A proline set within a strand, beside a helix and flanked by glutamates, marks the site on an ester cyclase from Haloferacaceae that this nanobody is designed to bind. All the structures and binding effects described here are inferred by computation, not observed.

Target: MTETTVTKHEQAMSDYLALWHGEFSKIDVLSDSFVAYEPSAPGGEVRGPDAFEAYVRQLRTAFPDFTITPEAALEGEEIVMTEWTGTGTHEGEFNGLSPTGRTFEHRGMSKFVIEDGEIQEERMYYDPREIAEQLGFLEE

Starting nanobody: EVQLVESGGGLVQAGESLRLSCAASGSISSNNWMGWYRQPPGKQREGVAAILMWNHELYAESVKGRFAISKANAKNTVYLQMNSLRPEDTAVYYCKVKQSGRDYWGQGTQVTVSS

Backbone model:
């Protein structure tokens, strides 16, 4: 057992983080059939590279400093499991809501499917109501 | 725990370069990230650059193209190469390590850029 799975996915995972951080020149890391199961997205998913770029651009309009910080990862041959922290400051319109200037910090986990250096899937597990509560949009 | 030792600050003229170093010691996890923040006079501390997992680099917009972060793999040391320095880069520069949900900060090193 001498294979090093940590370095196998390094470029793909770094390029994927770059997309979330607004560097869309890295979009080719996504396969044409890419899907993100993203709880905050309409319908809970974003399909294909073009839709993903549009989604992230919208997110970064509302949260220009949006940042994903990987906290832990387990890497297999084609599966990567992560824990992460997401942060941002509400500086622009988000889903029709005026900016509040408030910050959020939330945690989640993801499963990635990666084949031949291209990301096929990310499935995210987090509660999107946590963000809404921190920004002051949940009144219950 | 983690201890951080920063070095490389000083007084320089606009247009010159400096290289900051931050050596981390103690219980260092492979799942950490390391970065640089700065606090300009009279302002809040702001992020400058970081290396995340998978060697992913982040930079503040104001320093892109001028600053470069790097690390020495076996030494748990991160560097910040600061080129084309401007007076507005004047600040106390802090090293940060984040691991296991905790932030560890250095004591800071002063960088002063005169025109």
């Amino acid at each position: 057992m001498t294979e090093t799975t940590v370095t196998k996915h390094e470029q793909a995972m770094s390029d994927y983080l770059a997309l979330w951080h607004g560097e869309f020149s890295k979009i080719d890391v996504l396969s044409d059939s890419f899907v993100a199961y993203e709880p905050s997205a309409p319908g809970g998913e974003v399909r294909g590279p073009d839709a993903f770029e549009a989604y992230v651009r919208q997110l970064r309009t509302a949260f220009p400093d949006f940042t994903i910080t990987p906290e832990a990862a387990l890497e297999g041959e084609e599966i990567v499991m992560t824990e992460w922290t997401g942060t941002g400051t509400h500086e622009g319109e988000f889903n029709g809501l005026s900016p509040t200037g408030r910050t959020f910090e939330h945690r989640g986990m993801s499963k990635f499917v990666i084949e031949d250096g291209e990301i096929q899937e990310e499935r995210m597990y987090y509660d999107p109501r946590e963000i809404a509560e921190q920004l002051g949009f949940l009144e219950e | 725990e983690v201890q951080l030792v920063e070095s490389g600050g000083g007084l320089v003229q606009a247009g010159e370069s400096l290289r900051l170093s931050c050596a981390a010691s103690g219980s260092i996890s492979s799942n950490n990230w390391m970065g640089w923040y700065r606090q300009p006079p009279g302002k809040q501390r702001e992020g400058v650059a970081a290396i995340l997992m998978w060697n992913h680099e982040l930079y503040a917009e104001s320093v892109k193209g001028r600053f470069a972060i790097s690390k020495a793999n076996a030494k748990n040391t991160v560097y910040l190469q600061m080129n084309s320095l401007r007076p507005e880069d004047t600040a106390v520069y802090y090293c940060k390590v984040k691991q296991s949900g905790r932030d560890y900060w250095g004591q800071g090193t002063q960088v002063t850029v005169s025109s």

Residues are numbered sequentially along each chain, not by an antibody scheme. Mutations are always in the nanobody, and the residues they contact are the target's. Each mutant is made from the best design so far and compared with it.

Problem: Nanobody Asn31 grazes the target's Glu71 to Ala73, Trp54 lies between helix and strands, and His56 hydrogen-bonds to Ser14 and His21. What do Asn31Arg, Trp54Tyr and His56Glu do together?

Solution: The modelled interface deteriorates sharply, leaving no reliable pose. Two well-connected CDR2 residues change at once, so the blame cannot be assigned. The starting design stays.

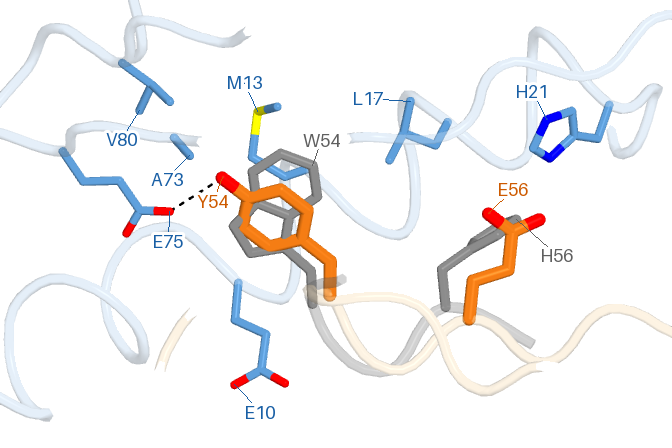
Trp54Tyr and His56Glu near target Glu10, Leu17, His21 and Glu75, with old side chains gray, new ones orange and target residues blue. Only one of the repeated predictions is pictured each time, with dashes for its possible hydrogen bonds; only those that persist from model to model count as bonds in the text.

Problem: What if the same residues, which reach the target's helix and the strand around Pro70, undergo Asn31Asp, Trp54Gly and His56Lys?

Solution: Again the modelled interface deteriorates greatly, and no placement is convincing. Glycine removes the tryptophan side chain entirely, a plausible cause, though this mutant does not isolate it.

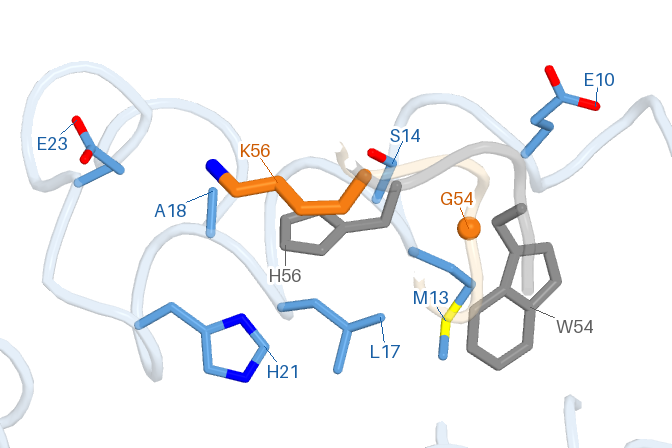
Trp54Gly and His56Lys, laid onto the earlier pose, near target Met13, Ser14, Leu17 and His21.

Problem: Asn55 in CDR2 rests against the target's Glu10 and hydrogen-bonds to it. How does Asn55Tyr fare?

Solution: This mutation alone makes the modelled interface deteriorate severely, with no dependable pose. A bulky ring probably cannot fit where the short amide meets the helix.

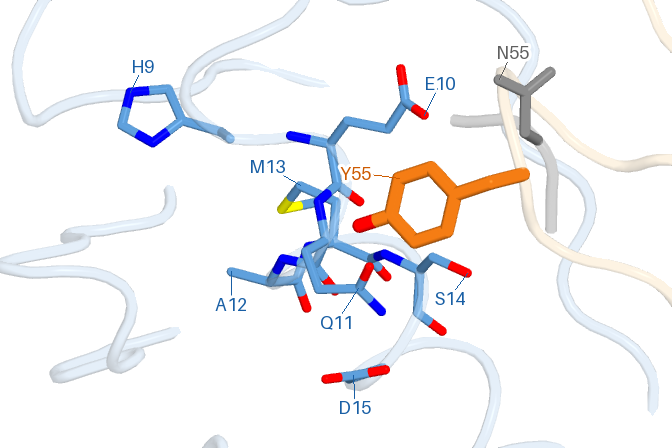
Asn55Tyr, laid onto the earlier pose, beside target Glu10, Met13 and Ser14.

Problem: Trp54 touches the target's Glu10, Met13, Ser14, Leu17, Pro70, Ala73 and Thr82, and hydrogen-bonds to Glu75. What follows from Trp54Val?

Solution: The modelled interface deteriorates steeply, and the nanobody's position becomes uncertain. Valine is hydrophobic, but likely too short to span the gap, and its side chain cannot donate a hydrogen bond.

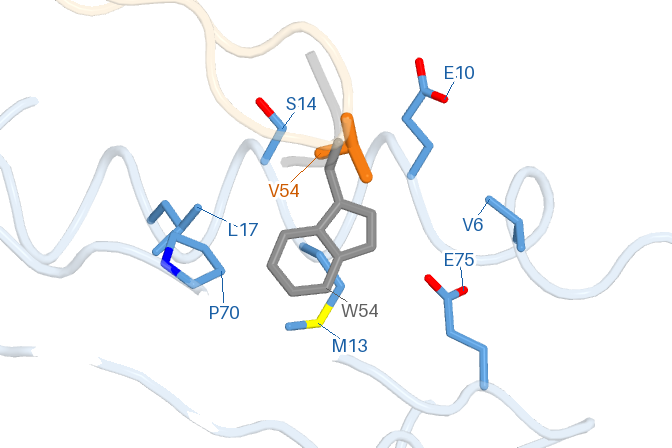
Trp54Val, laid onto the earlier pose, among target Met13, Leu17, Pro70 and Glu75.

Problem: Isoleucine is one carbon larger than valine. What does Trp54Ile do where the indole meets the target's Met13, Leu17 and Pro70?

Solution: Here too the modelled interface deteriorates badly, without a trustworthy pose. The extra carbon apparently falls well short of replacing a broad, flat ring system.

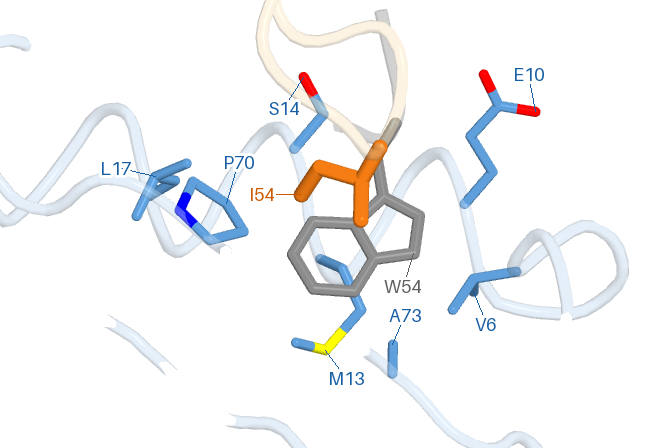
Trp54Ile near target Met13, Leu17, Pro70 and Ala73.

Problem: Trp33 lies on the target's Thr69, Trp54 bridges helix and strands, and Lys98 forms a salt bridge with Glu71. What comes of Trp33Gln, Trp54Tyr and Lys98Asn?

Solution: The modelled interface deteriorates, though a pose survives. Gln33 hydrogen-bonds to the backbone of Pro70, Tyr54 keeps only helix contacts at Glu10, Met13 and Ser14, and Asn98 hardly reaches Glu71. The shorter reach and the missing salt bridge may both contribute.

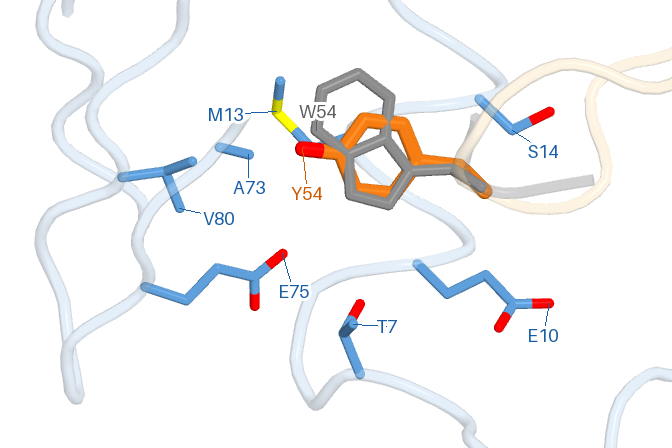
Trp54Tyr near target Glu10, Met13, Ser14 and Glu75.

Problem: Leucine branches farther from the backbone than isoleucine. How does Trp54Leu behave in the hollow lined by the target's Met13, Leu17 and Pro70?

Solution: The modelled interface deteriorates drastically, with no credible pose. Valine, isoleucine and leucine each fare poorly alone, suggesting that this hollow needs the size and hydrogen-bond donor of tryptophan as well as its hydrophobicity.

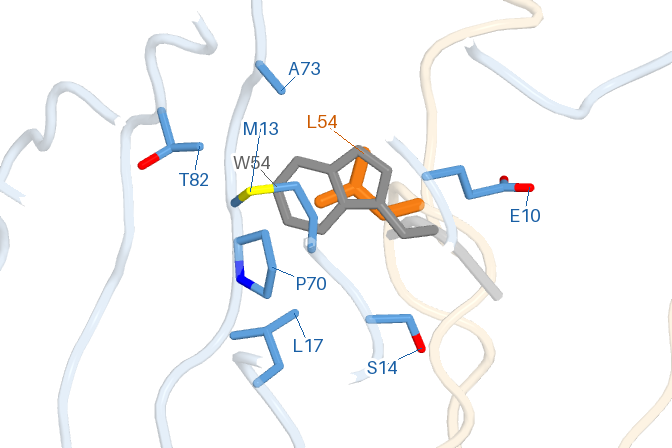
Trp54Leu among target Met13, Leu17, Pro70 and Thr82.

Problem: Asn31 skims the target's strand, Leu52 sits against Pro70, and Lys98 pairs with Glu71. What is the effect of Asn31Leu, Leu52Asp and Lys98His?

Solution: Together they make the modelled interface deteriorate. Leu31 finds Val6 and Asp52 still touches Pro70, but His98 offers Glu71 only a hydrogen bond. Nanobody Met53 loses Ala72, and Trp54 loses Ser14. Trading a positive charge for a negative one may suit this acidic surface poorly.

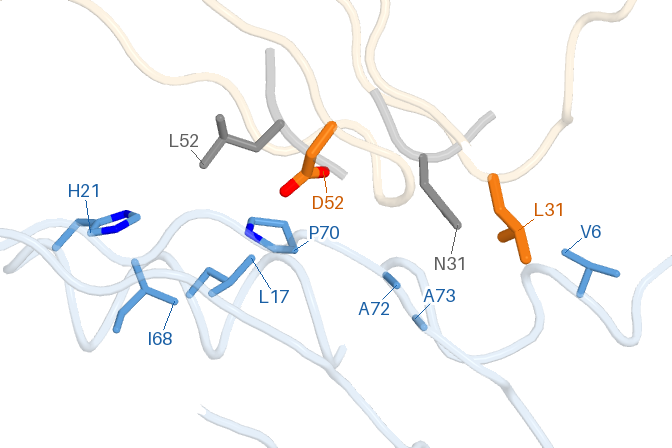
Leu52Asp and Asn31Leu with target Val6, Pro70 and Ala72.

Problem: Asn32 in CDR1 has no lasting contact with the target. What does Asn32Ala do?

Solution: The modelled interface improves, and Ala32 is carried forward in the best design so far. Alanine makes no steady contact either, while nanobody Trp33 loses Thr69 and Trp54 loses Ser14. The contacts do not explain the gain; an effect on loop shape is possible.

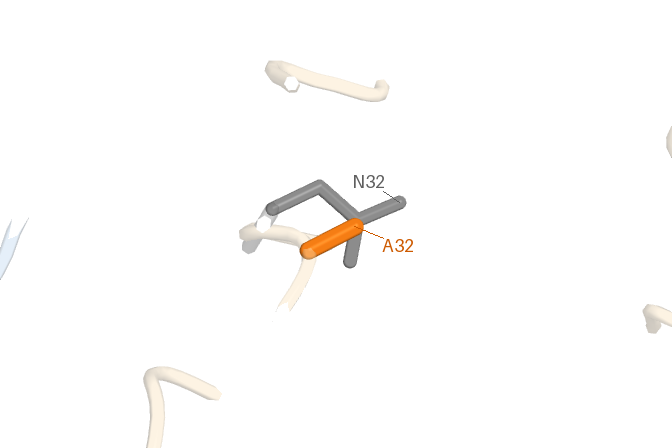
Asn32Ala, with no target residue near enough to draw.

Problem: Leu52 touches the target's Pro70, Asn55 hydrogen-bonds to Glu10, and Leu58 leans on His21. How do Leu52Arg, Asn55Arg and Leu58Met fare?

Solution: The modelled interface deteriorates heavily, and no pose can be trusted. Arginine might complement nearby glutamates, but two long side chains may crowd this closely fitted loop. Their separate effects are unknown.

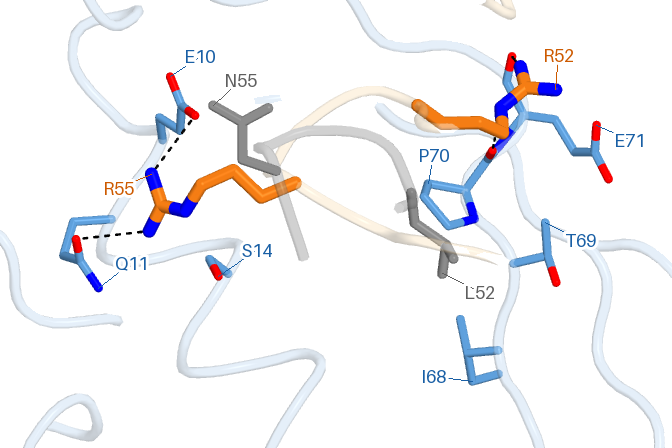
Leu52Arg and Asn55Arg near target Glu10, Ser14 and Pro70.

Problem: Leu52 meets the target's Pro70, while Asn55 and His56 hydrogen-bond to Glu10, Ser14 and His21. What happens with Leu52Val, Asn55Ile and His56Val?

Solution: The modelled interface deteriorates greatly, and the nanobody lands in a different pose. Val52 touches Phe137, Val56 touches Pro128 and Arg129, and Ile55 has no steady partner. Removing the polar side chains probably takes away what aligns CDR2 with the helix.

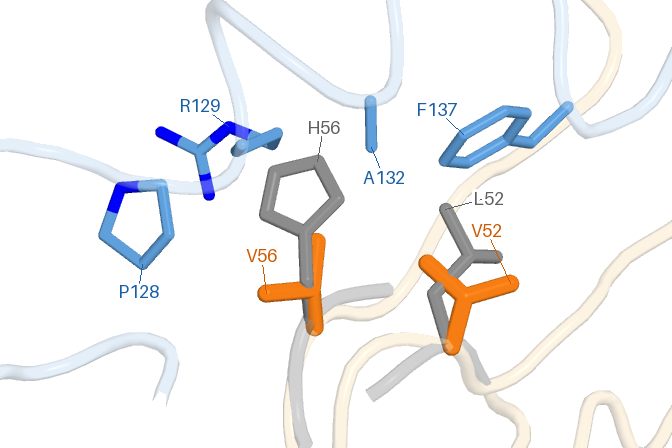
His56Val and Leu52Val near target Pro128, Arg129 and Phe137, with the earlier binder laid onto the mutant's pose.

Problem: Leu58 rests on the target's His21, Lys98 pairs with Glu71 near the like-charged Arg107, and Arg102 has no regular partner. What do Leu58Glu, Lys98Arg and Arg102Lys bring?

Solution: A shift in pose accompanies a modelled interface that deteriorates sharply. Glu58 hydrogen-bonds to His21, Arg98 keeps the salt bridge while still near Arg107, and Lys102 stays unengaged. Nanobody His56 loses its bond to His21 and Trp54 loses Ala73. Glu58 may compete with His56, though that is not tested alone.

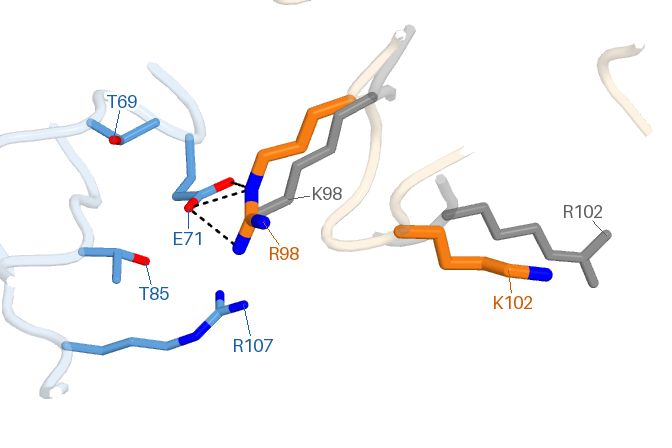
Lys98Arg and Arg102Lys with target Thr69, Glu71 and Arg107.

Problem: Leu52 makes a nonpolar contact with the target's Pro70. What does Leu52Gln do by itself?

Solution: The modelled interface deteriorates by a wide margin. Gln52 keeps Pro70 and hydrogen-bonds to the backbone of Ile68. Nanobody Trp54 regains Ser14 but loses its bond to Glu75, and His56 loses its bonds to Ser14. In this setting, the new bond seems to pull the neighbouring residues out of register.

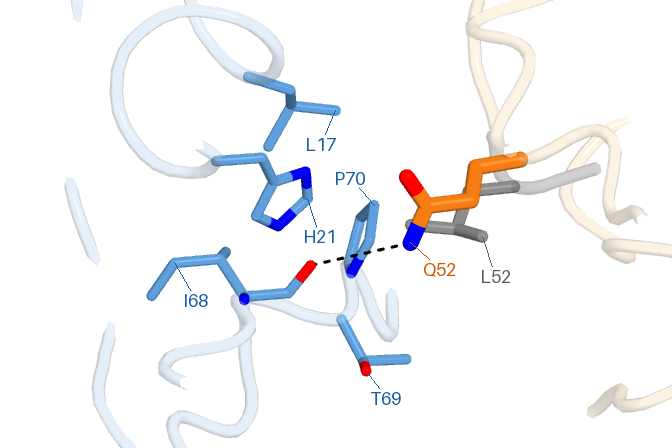
Leu52Gln beside target Ile68, Thr69 and Pro70.

Problem: His56 lies against the target's Ser14, Leu17 and Ala18, hydrogen-bonding to Ser14 and His21. What results from His56Tyr?

Solution: With tyrosine, the modelled interface deteriorates. The ring touches Leu17, Ala18 and His21 and hydrogen-bonds to Glu23, but histidine's bonds are gone, as is the salt bridge from nanobody framework residue Lys64 to Glu23. Tyrosine is probably too long to reproduce the original geometry.

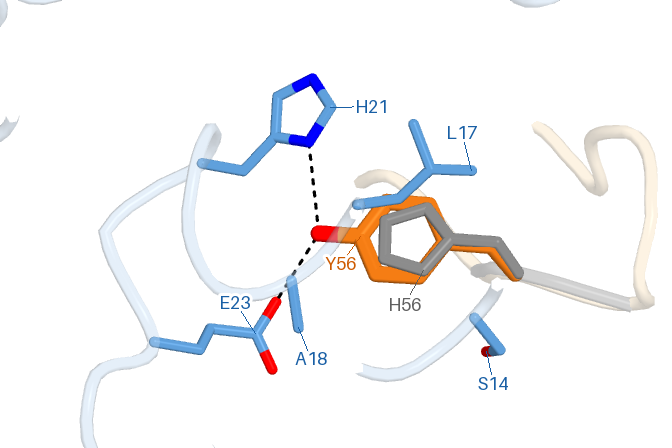
His56Tyr near target Ser14, Leu17, His21 and Glu23.

Problem: Met53 covers the target's Pro70, Ala72 and Ala73, Leu58 touches His21, and Lys98 pairs with Glu71. How do Met53Leu, Leu58Lys and Lys98Arg fare?

Solution: On balance the modelled interface deteriorates. Leu53 no longer reaches Ala73, Lys58 adds Thr67, and Arg98 keeps the salt bridge. Nanobody Trp33 and Trp54 recover Thr69 and Ser14, but Lys64 loses Glu23. With gains and losses mixed, the contacts single out no cause.

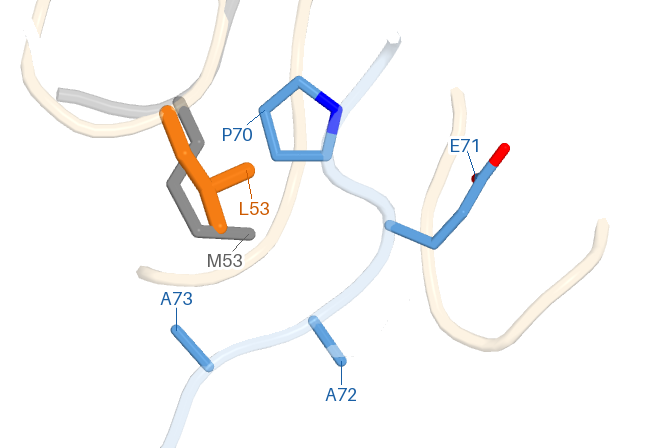
Met53Leu beside target Pro70, Ala72 and Ala73.

Problem: Met53 lies along the target's Pro70, Ala72 and Ala73, Lys98 pairs with Glu71, and Gly101 has no steady contact. What comes of Met53Lys, Lys98Arg and Gly101Tyr?

Solution: The modelled interface improves, and all three mutations join the best design so far. Lys53 retains methionine's contacts, and Arg98 keeps the salt bridge without lysine's close approach to Arg107. Tyr101 lies against Glu71, Glu83 and Arg107 and hydrogen-bonds to Glu83. Nanobody Asn31 gains Ala72, while Trp33 and Leu52 gain Thr69. The added CDR3 surface is a plausible reason, but no mutation is isolated.

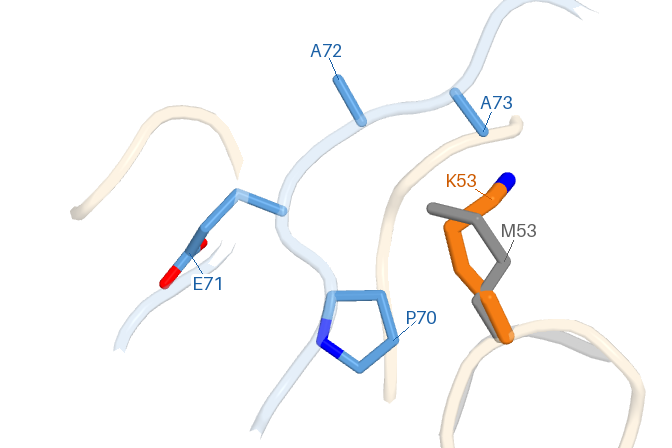
Met53Lys beside target Pro70, Glu71, Ala72 and Ala73.

Problem: His56 still hydrogen-bonds to the target's Ser14 and His21 and touches Leu17 and Ala18. What does His56Asn do?

Solution: The modelled interface deteriorates. Asn56 keeps the bond to the backbone of Ser14 and still touches Leu17, but loses the other hydrogen bonds and Ala18; nanobody Lys53 also loses Ala72. Asparagine seems too short where tyrosine seemed too long, so His56 stays.

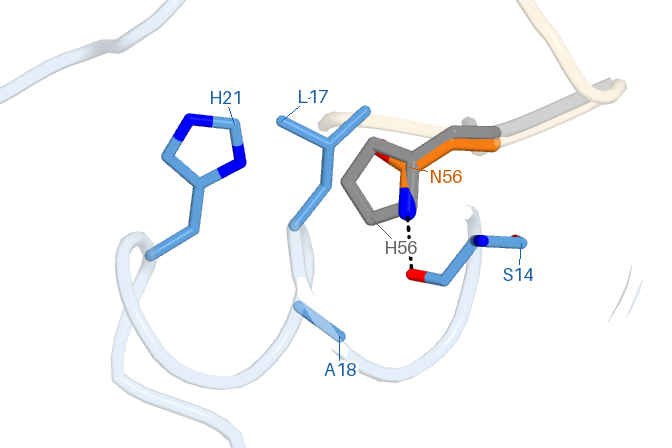
His56Asn near target Ser14, Leu17, Ala18 and His21.

Problem: Asn31 touches the target's Ala72, Trp33 touches Thr69, and Leu52 touches Thr69 and Pro70. What is the effect of Asn31Phe, Trp33Glu and Leu52Gln?

Solution: With this combination the modelled interface improves, and all three are kept. Phe31 has no steady contact, Glu33 only brushes Thr69, and Gln52 hydrogen-bonds to the backbone of Ile68 while touching Pro70. Nanobody Ala32 and Arg98 now press on Glu71, though Lys53 loses Ala73. Unlike with Leu52Gln alone, Trp54 and His56 keep their hydrogen bonds. A smaller residue at 33 may make room for glutamine, but the other changes could matter too.

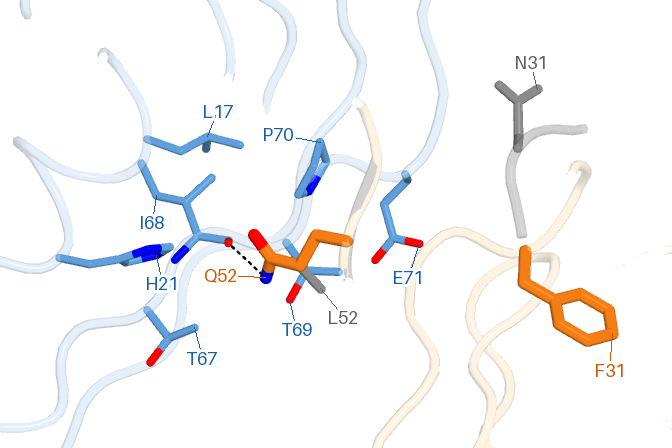
Leu52Gln and Asn31Phe with target Ile68, Thr69, Pro70 and Glu71.

This mutant is the best design overall, carrying Asn31Phe, Asn32Ala, Trp33Glu, Leu52Gln, Met53Lys, Lys98Arg and Gly101Tyr. Its modelled interface improves greatly on the start and is predicted with confidence.

Final nanobody: EVQLVESGGGLVQAGESLRLSCAASGSISSFAEMGWYRQPPGKQREGVAAIQKWNHELYAESVKGRFAISKANAKNTVYLQMNSLRPEDTAVYYCKVRQSYRDYWGQGTQVTVSS

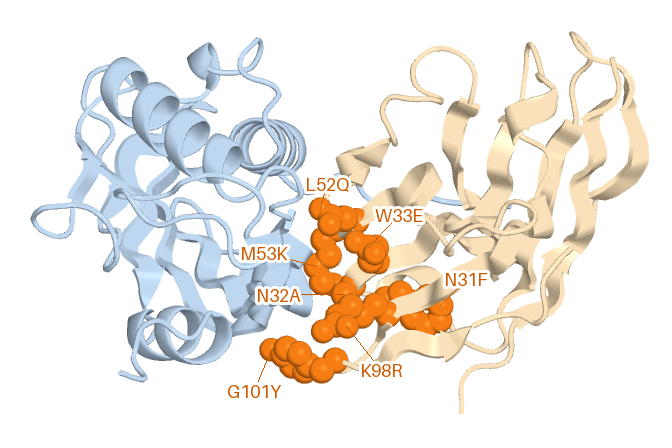
The whole final complex, target pale blue and nanobody pale orange, with side chains that differ from the start as orange spheres.

Against this target, the predictions favor a CDR2 built around Trp54, which spans helix and strands and hydrogen-bonds to Glu75. Beside it, they favor a compact amide at nanobody position 55 for the target's Glu10, and histidine at 56 for Ser14 and His21. Leucine at 58 rests on His21, and framework Lys64 pairs with Glu23.

Along the target's strands, the favored designs have a long, unbranched side chain at nanobody position 53 over Pro70 and Ala72, a positive charge at 98 for Glu71, and tyrosine at 101 reaching Glu83, although these preferences come from combined mutations. Alanine is favored over asparagine at 32, while glutamine at 52 appears in a better design only alongside other changes. The predictions argue against shrinking Trp54, adding bulk at 55, replacing His56, or accepting a new hydrogen bond at the cost of those that hold CDR2 in place.